Scientist: The target is a bacterial MarR family transcriptional regulator.

Target sequence: MSAEHRIRVARVYDQPSDDDGVRILVDRVWPRGFRKDDPRVGHWFKDAAPSAELRHWYDHRPERFDEFVSRYEQELSTPEGQAAVAGLRELIGSHTATLVTATRELAGSQAAVLAELLNS

Starting minibinder sequence: MRFESLDEFKEFLREAIKYPRQGRNKLRILAQQDGNVDEIIEELKRKGEETGNEDYYRLYEAVYRLVYEPLSEEELERFKEAVRKVLGQ

Structure prediction before any mutation:
């Protein structure tokens, strides 16, 4: 199989799987109703999340996704964004990982954008 | 999600070309979760072989690249064109 992806995405609500590897919540805000020690989260890494302004503007509107990706990648290219991505890579190391998010639409989530970046 | 038929998959593709980058992400997510994506992609190839319809081969190639290769704008455009030719959009 030529398309093995070390970094996967899932909703934080999905039941953990042995295939998940390290589970990392990449939302800026903690999922509603989760206790701080909820095993479904694994690690909470919010530093790479999109800015509140970008997230509010995007509001998961499908027609805005391409511009969201462009603007989010620009945020990640700043010194702060690069440090955040480096921290996330360090947390993952050589393991497989699953980026989790409370976002309903995985295909249009920041987690999907980060996974693409990390798998490249 | 499992695709129960090639017709169901083609309907998914019809919707996906409206927002191709998200459609691609959805296919890749489904592939990580369900082996049926591999099987349904291969069914496109078999359909091309059975019918001699090169548009099915091109669709197979476009979908395969979207799922298993890095994203590029060129591949998104090829995907849209291939879907339109097979589905008449």

Colleague: Every structure and effect on binding here is a computational prediction, not a measurement.

Scientist: The first variant combines D38E, Y68F and E69S in the binder. Tyr68 only grazes the target's Met1, Ser2 and Ala3, while the other two make no lasting contact. What happens?

Colleague: Predicted binding is essentially unchanged, so the starting design remains our reference, the best so far. None of the new residues settles against the target, which probably explains the tolerance.

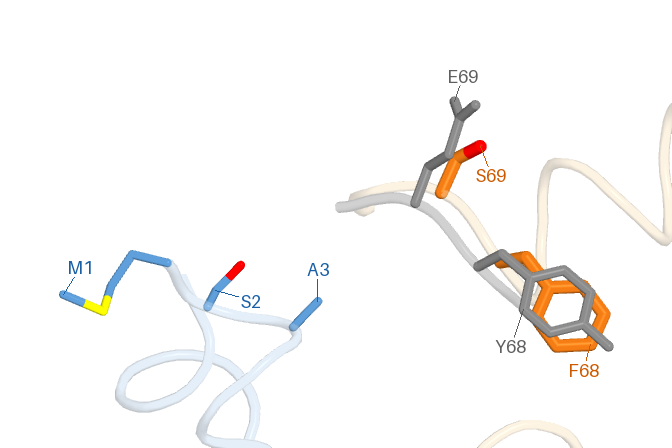
Y68F and E69S are shown near target Met1, Ser2 and Ala3, with old side chains gray, new ones orange and target residues blue. Only one of the repeated predictions is pictured each time, with dashes for its possible hydrogen bonds; the discussion ignores those that don't recur across predictions.

Scientist: What about Q32R? Gln32, on the binder's second helix, rests against target Arg8.

Colleague: It is predicted to stabilize the complex and becomes the reference. Arg32 lies against target Glu4 and His5, forming a salt bridge with Glu4. Binder Gln33 now touches target Arg8 and hydrogen-bonds to the Val9 backbone, and binder Lys26 pairs with target Glu105. These gains apparently outweigh the losses, which include salt bridges from binder Arg21 and Arg24 to target Asp66 and Glu116, respectively.

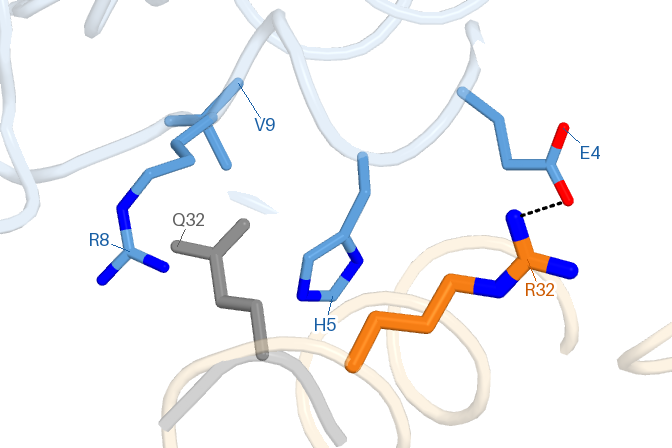
Q32R is shown with target Glu4, His5, Arg8 and Val9.

Scientist: On the same helix, Asn25 touches target Ala107 and hydrogen-bonds to its backbone. How does N25L fare?

Colleague: The predicted effect is neutral, and it isn't kept. Leucine contacts target Phe65, Ala107 and Glu116, so broader nonpolar contact may offset the missing hydrogen bond.

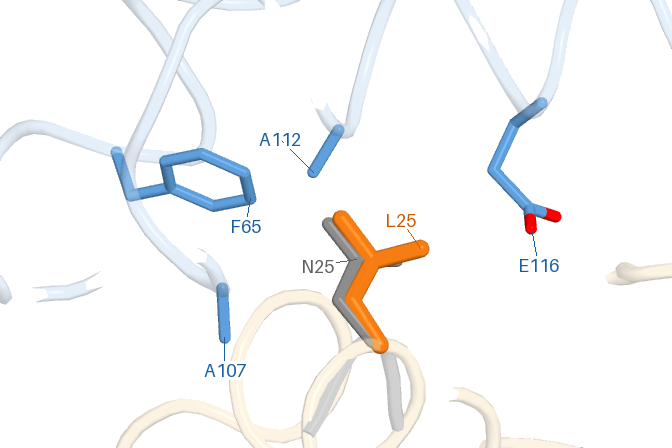
N25L is shown with target Phe65, Ala107, Ala112 and Glu116.

Scientist: Take Y19L, R21L and K26R together. Binder Tyr19, in a loop, covers target Pro62 and Glu63. Arg21 lies along target Phe65, Asp66 and Val69 and pairs with Glu73, while Lys26 meets target Glu105 and Ala107.

Colleague: They are predicted to destabilize the complex severely, so the reference stands. The binder can no longer be placed reliably. Losing an aromatic ring and a positive charge beside acidic target residues could be responsible, but no single mutation can be blamed.

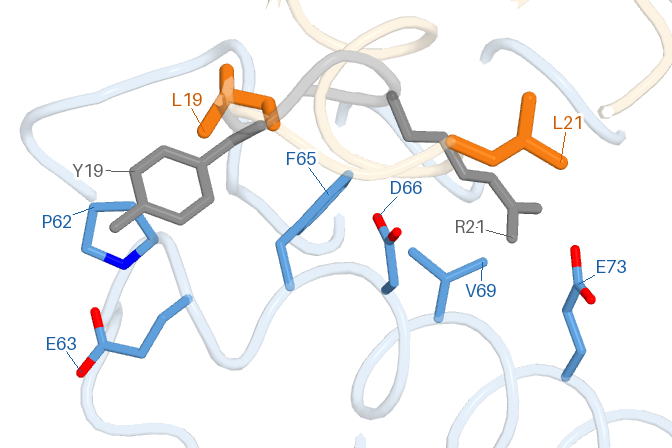
R21L and Y19L are overlaid on the reference pose, with target Pro62, Glu63, Phe65, Asp66, Val69 and Glu73.

Scientist: And I29V? Binder Ile29 nestles against target Val9 and Leu106.

Colleague: The predicted effect is strongly negative, and isoleucine stays. With no dependable placement, there are no new contacts to inspect. Valine is just one carbon smaller, which suggests that this hydrophobic patch needs to be filled closely.

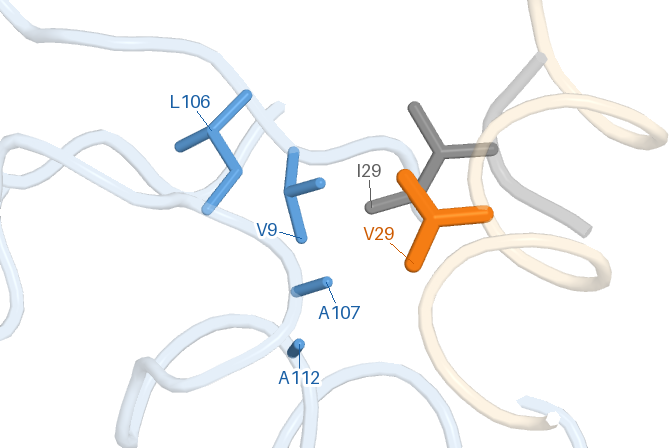
I29V is shown with target Val9, Leu106, Ala107 and Ala112.

Scientist: Binder Lys26 forms a salt bridge with target Glu105 and leans on Ala107. What does K26Q do?

Colleague: Predicted binding holds steady, as does the reference. Glutamine still touches target Ala107 but cannot form the salt bridge, so that charge pair looks dispensable.

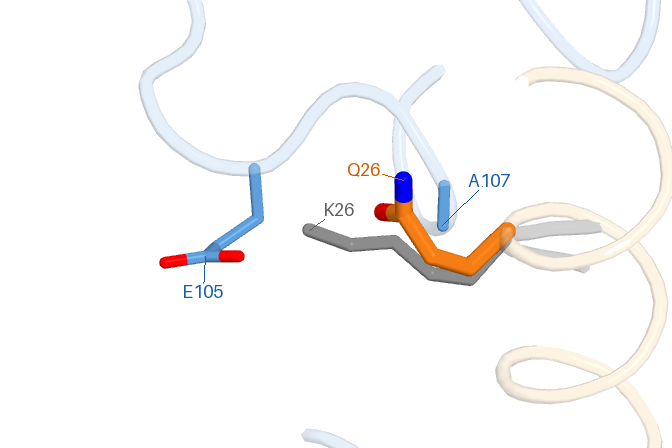
K26Q is shown with target Glu105 and Ala107.

Scientist: How about R28H? Binder Arg28 lies against target Glu116 in a salt bridge.

Colleague: That is predicted to diminish binding sharply, so arginine is retained. Histidine only brushes target Glu116, and binder Lys26 leaves target Ala107. Shorter and mostly uncharged, histidine probably cannot replace arginine's reach and charge. Binder Arg24 picks up a salt bridge to Glu116, evidently without making up the loss.

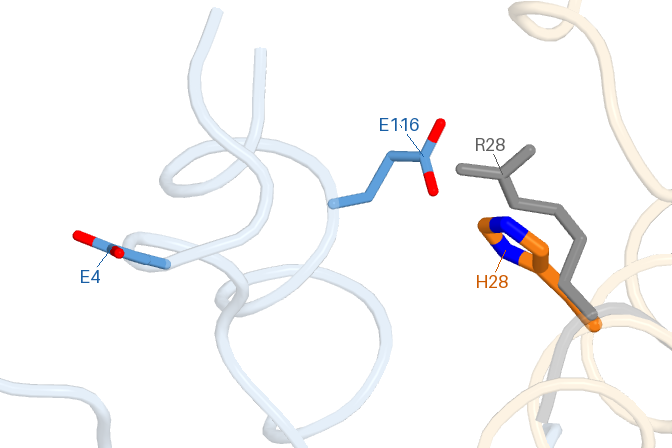
R28H is shown with target Glu4 and Glu116.

Scientist: In the loop after the second helix, binder Gln33 contacts target Arg8 and Val9, hydrogen-bonding to the latter's backbone. What comes of Q33L?

Colleague: A large destabilization is predicted, and the mutation is dropped. The binder's position becomes uncertain. Leucine's side chain cannot hydrogen-bond, so it may leave a polar backbone group on that target strand without a partner.

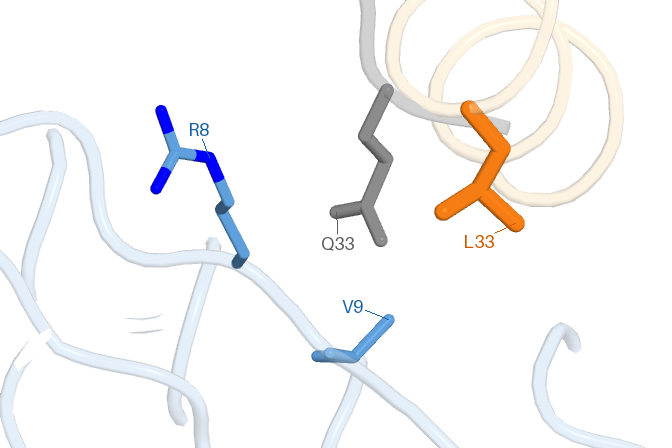
Q33L is shown with target Arg8 and Val9.

Scientist: Back at binder Lys26, beside target Glu105 and Ala107, what about K26N?

Colleague: The predicted effect is negative, so lysine stays. Asparagine touches target Ala107 without the salt bridge, while binder Ile29 gains contact with Ala107 and binder Arg32 pairs with target Glu116. Glutamine gives up the same charge harmlessly, so asparagine's shorter reach or poorer fit to a helix is the likelier cause.

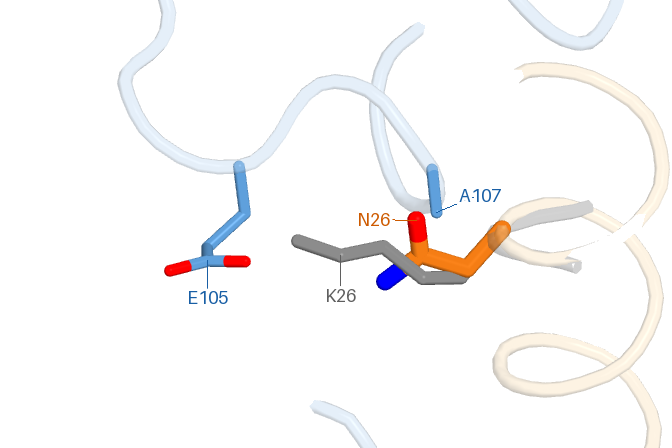
K26N is shown with target Glu105 and Ala107.

Scientist: Another variant carries K26A, R28P and R32K. The original residues form salt bridges with target Glu105, Glu116 and Glu4, respectively.

Colleague: This set is predicted to diminish binding greatly and is discarded. No trustworthy arrangement of the complex emerges. Proline removes a charge and could distort the binder's main contact helix, though its share can't be separated from the others'.

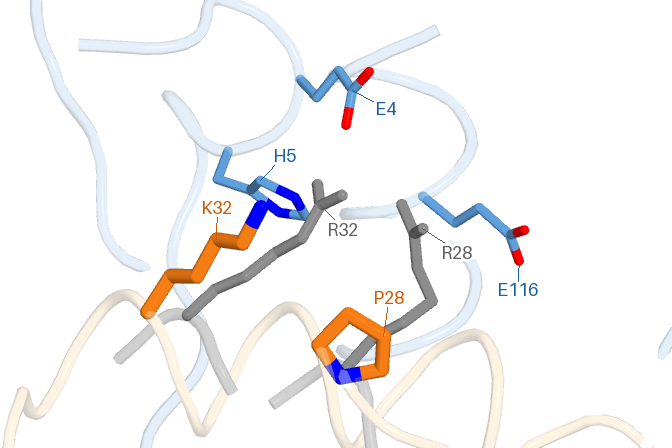
R32K and R28P are shown with target Glu4, His5 and Glu116.

Scientist: What about Y19K, N25Y and D34G? Binder Tyr19 meets target Pro62 and Glu63, Asn25 bonds to the target's Ala107 backbone, and the loop residue Asp34 skims target Arg8 and Val9.

Colleague: Together they are predicted to destabilize the complex, and none is kept. Lys19 retains the same neighbors, Gly34 has no lasting contact, and Tyr25 spreads over target Phe65, Ala107, Ala112, Val113 and Glu116. Meanwhile binder Arg21 loses target Val69, and Lys26 loses its salt bridge. The bulky tyrosine might shift the helix, but the cause isn't isolated.

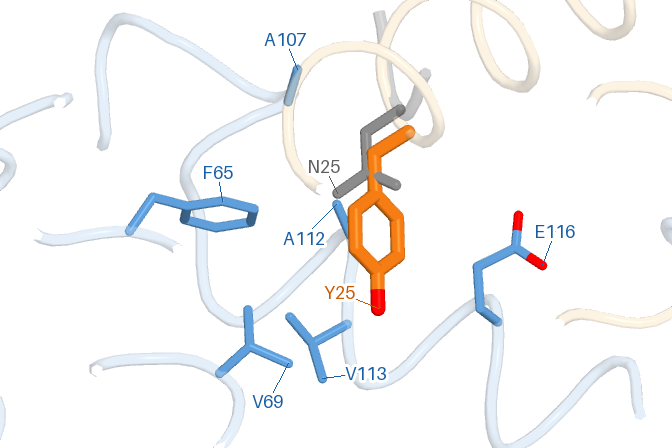
N25Y is shown with target Phe65, Val69, Ala107, Ala112, Val113 and Glu116.

Scientist: Gln22, early in the binder's second helix, sits against target Phe65, Ala107 and Gly108. How does Q22M do?

Colleague: It is predicted to boost binding and joins Q32R in the reference. Methionine keeps those neighbors and adds target Pro62, while binder Arg32 gains a salt bridge to target Glu116. A flexible hydrophobic side chain probably suits this largely nonpolar patch better than an amide does.

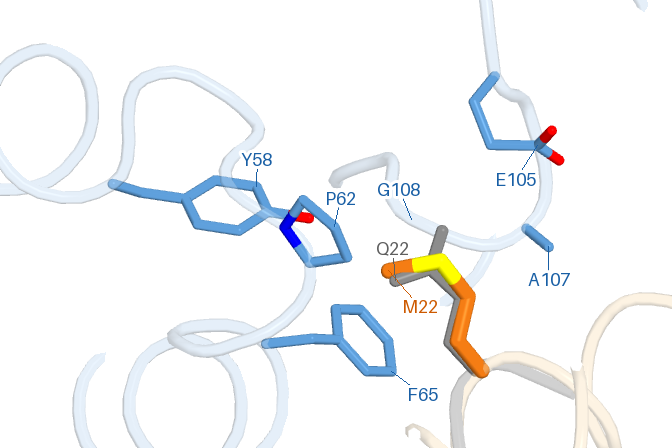
Q22M is shown with target Tyr58, Pro62, Phe65, Glu105, Ala107 and Gly108.

Scientist: And Y19N, where the binder's tyrosine covers target Pro62 and Glu63?

Colleague: Here the predicted effect is negative, so tyrosine remains. Asparagine reaches only Pro62, and binder Lys26 loses target Ala107, although binder Arg32 gains target Asn119. Aromatic rings often stack well on proline, and a small amide likely offers too little surface.

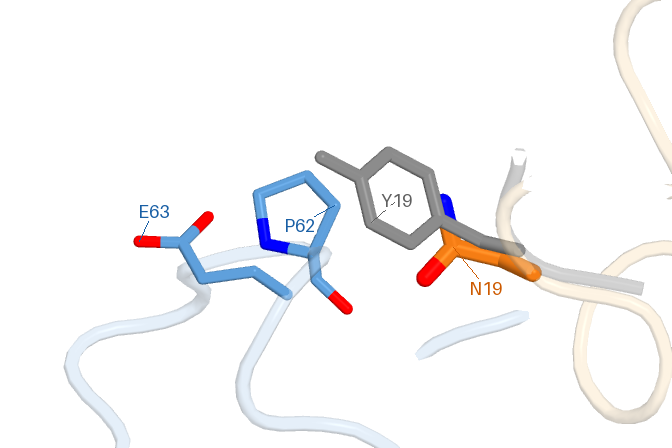
Y19N is shown with target Pro62 and Glu63.

Scientist: Now N25L comes with E75S and L76K. Binder Asn25 still bonds to the target's Ala107 backbone, while Glu75 and Leu76, on the binder's fifth helix, have no persistent target contact.

Colleague: The predicted effect is positive, and all three enter the reference. Leu25 contacts target Phe65 and Glu116, Ser75 stays clear, and binder Lys76 and Arg21 both form salt bridges with target Asp66. Since N25L alone is neutral in an earlier reference, the added charge pairing is a plausible reason, but no variant isolates it.

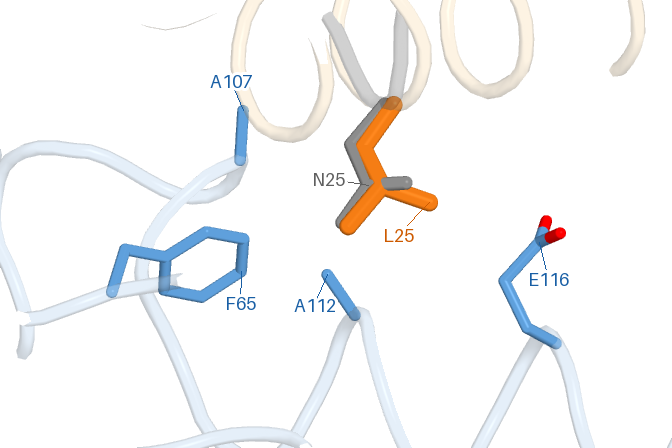
N25L is shown among target Phe65, Ala107, Ala112 and Glu116.

Scientist: In this reference, binder Lys26 touches only target Ala107. What does K26Q do here?

Colleague: No appreciable change is predicted, and lysine stays. Glutamine keeps the Ala107 contact, again suggesting that the charge is optional. Binder Leu25 reaches target Ala112, and the backbone of binder Arg32 hydrogen-bonds to target Arg6, without evident benefit.

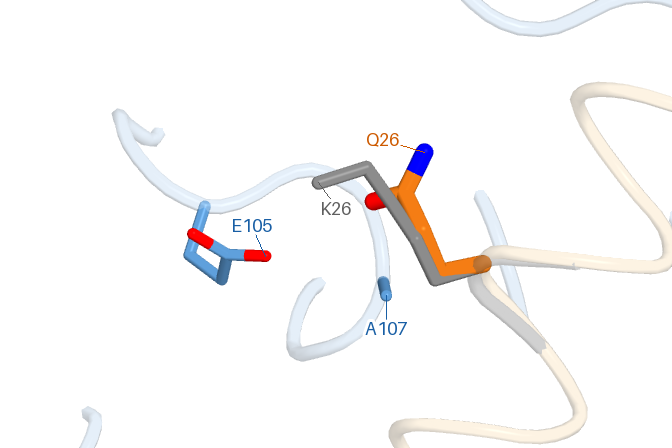
K26Q is shown beside target Glu105 and Ala107.

Scientist: What about L25V? Binder Leu25 rests on target Phe65 and Glu116.

Colleague: The complex is predicted to be about as stable, so the reference keeps leucine. Valine still meets target Phe65 and trades Glu116 for Ala107, apparently an even exchange.

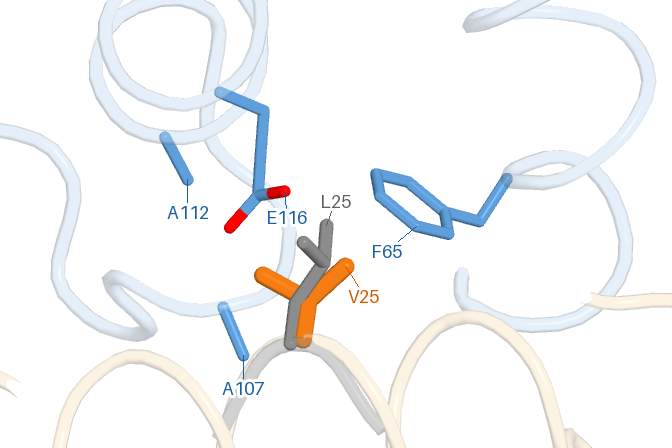
L25V is shown with target Phe65, Ala107, Ala112 and Glu116.

Scientist: Which design is best overall?

Colleague: The one carrying Q22M, N25L, Q32R, E75S and L76K. It is predicted to bind far better than the starting design, with a confidently modelled interface.

Its sequence: MRFESLDEFKEFLREAIKYPRMGRLKLRILARQDGNVDEIIEELKRKGEETGNEDYYRLYEAVYRLVYEPLSEESKERFKEAVRKVLGQ

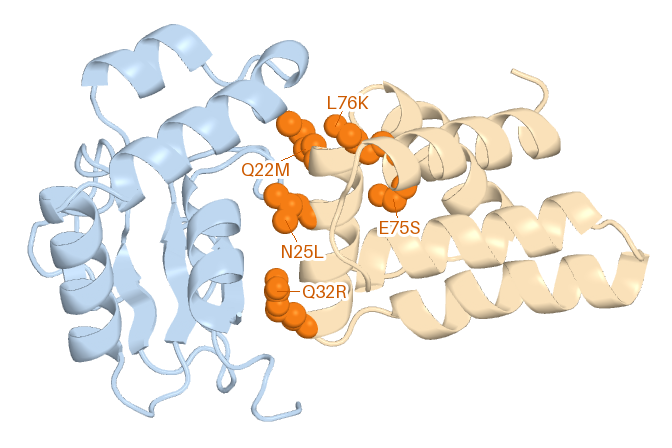
The whole final complex is shown with the target pale blue, the binder pale orange and side chains that differ from the start as orange spheres.

Scientist: So what does this target want from a binder?

Colleague: The predictions favor a contact helix with a hydrophobic center. On the binder, that means methionine at 22 against target Pro62 and Phe65, and isoleucine at 29 against target Val9 and Leu106. Position 25 accepts asparagine, leucine or valine, and 26 accepts lysine or glutamine.

Around that center, they favor long, positive side chains facing the target's acidic residues: binder Arg28 and Arg32 near target Glu116, and possibly binder Arg21 and Lys76 near target Asp66. In the flanking loops, they favor tyrosine at 19 over target Pro62 and Glu63, and glutamine at 33 to hydrogen-bond with the target's Val9 backbone.

They argue against shortening to asparagine at 19 or 26, histidine at 28 or valine at 29, and against nonpolar leucine at 33. Proline within the contact helix is probably also best avoided, though it appears only alongside other mutations.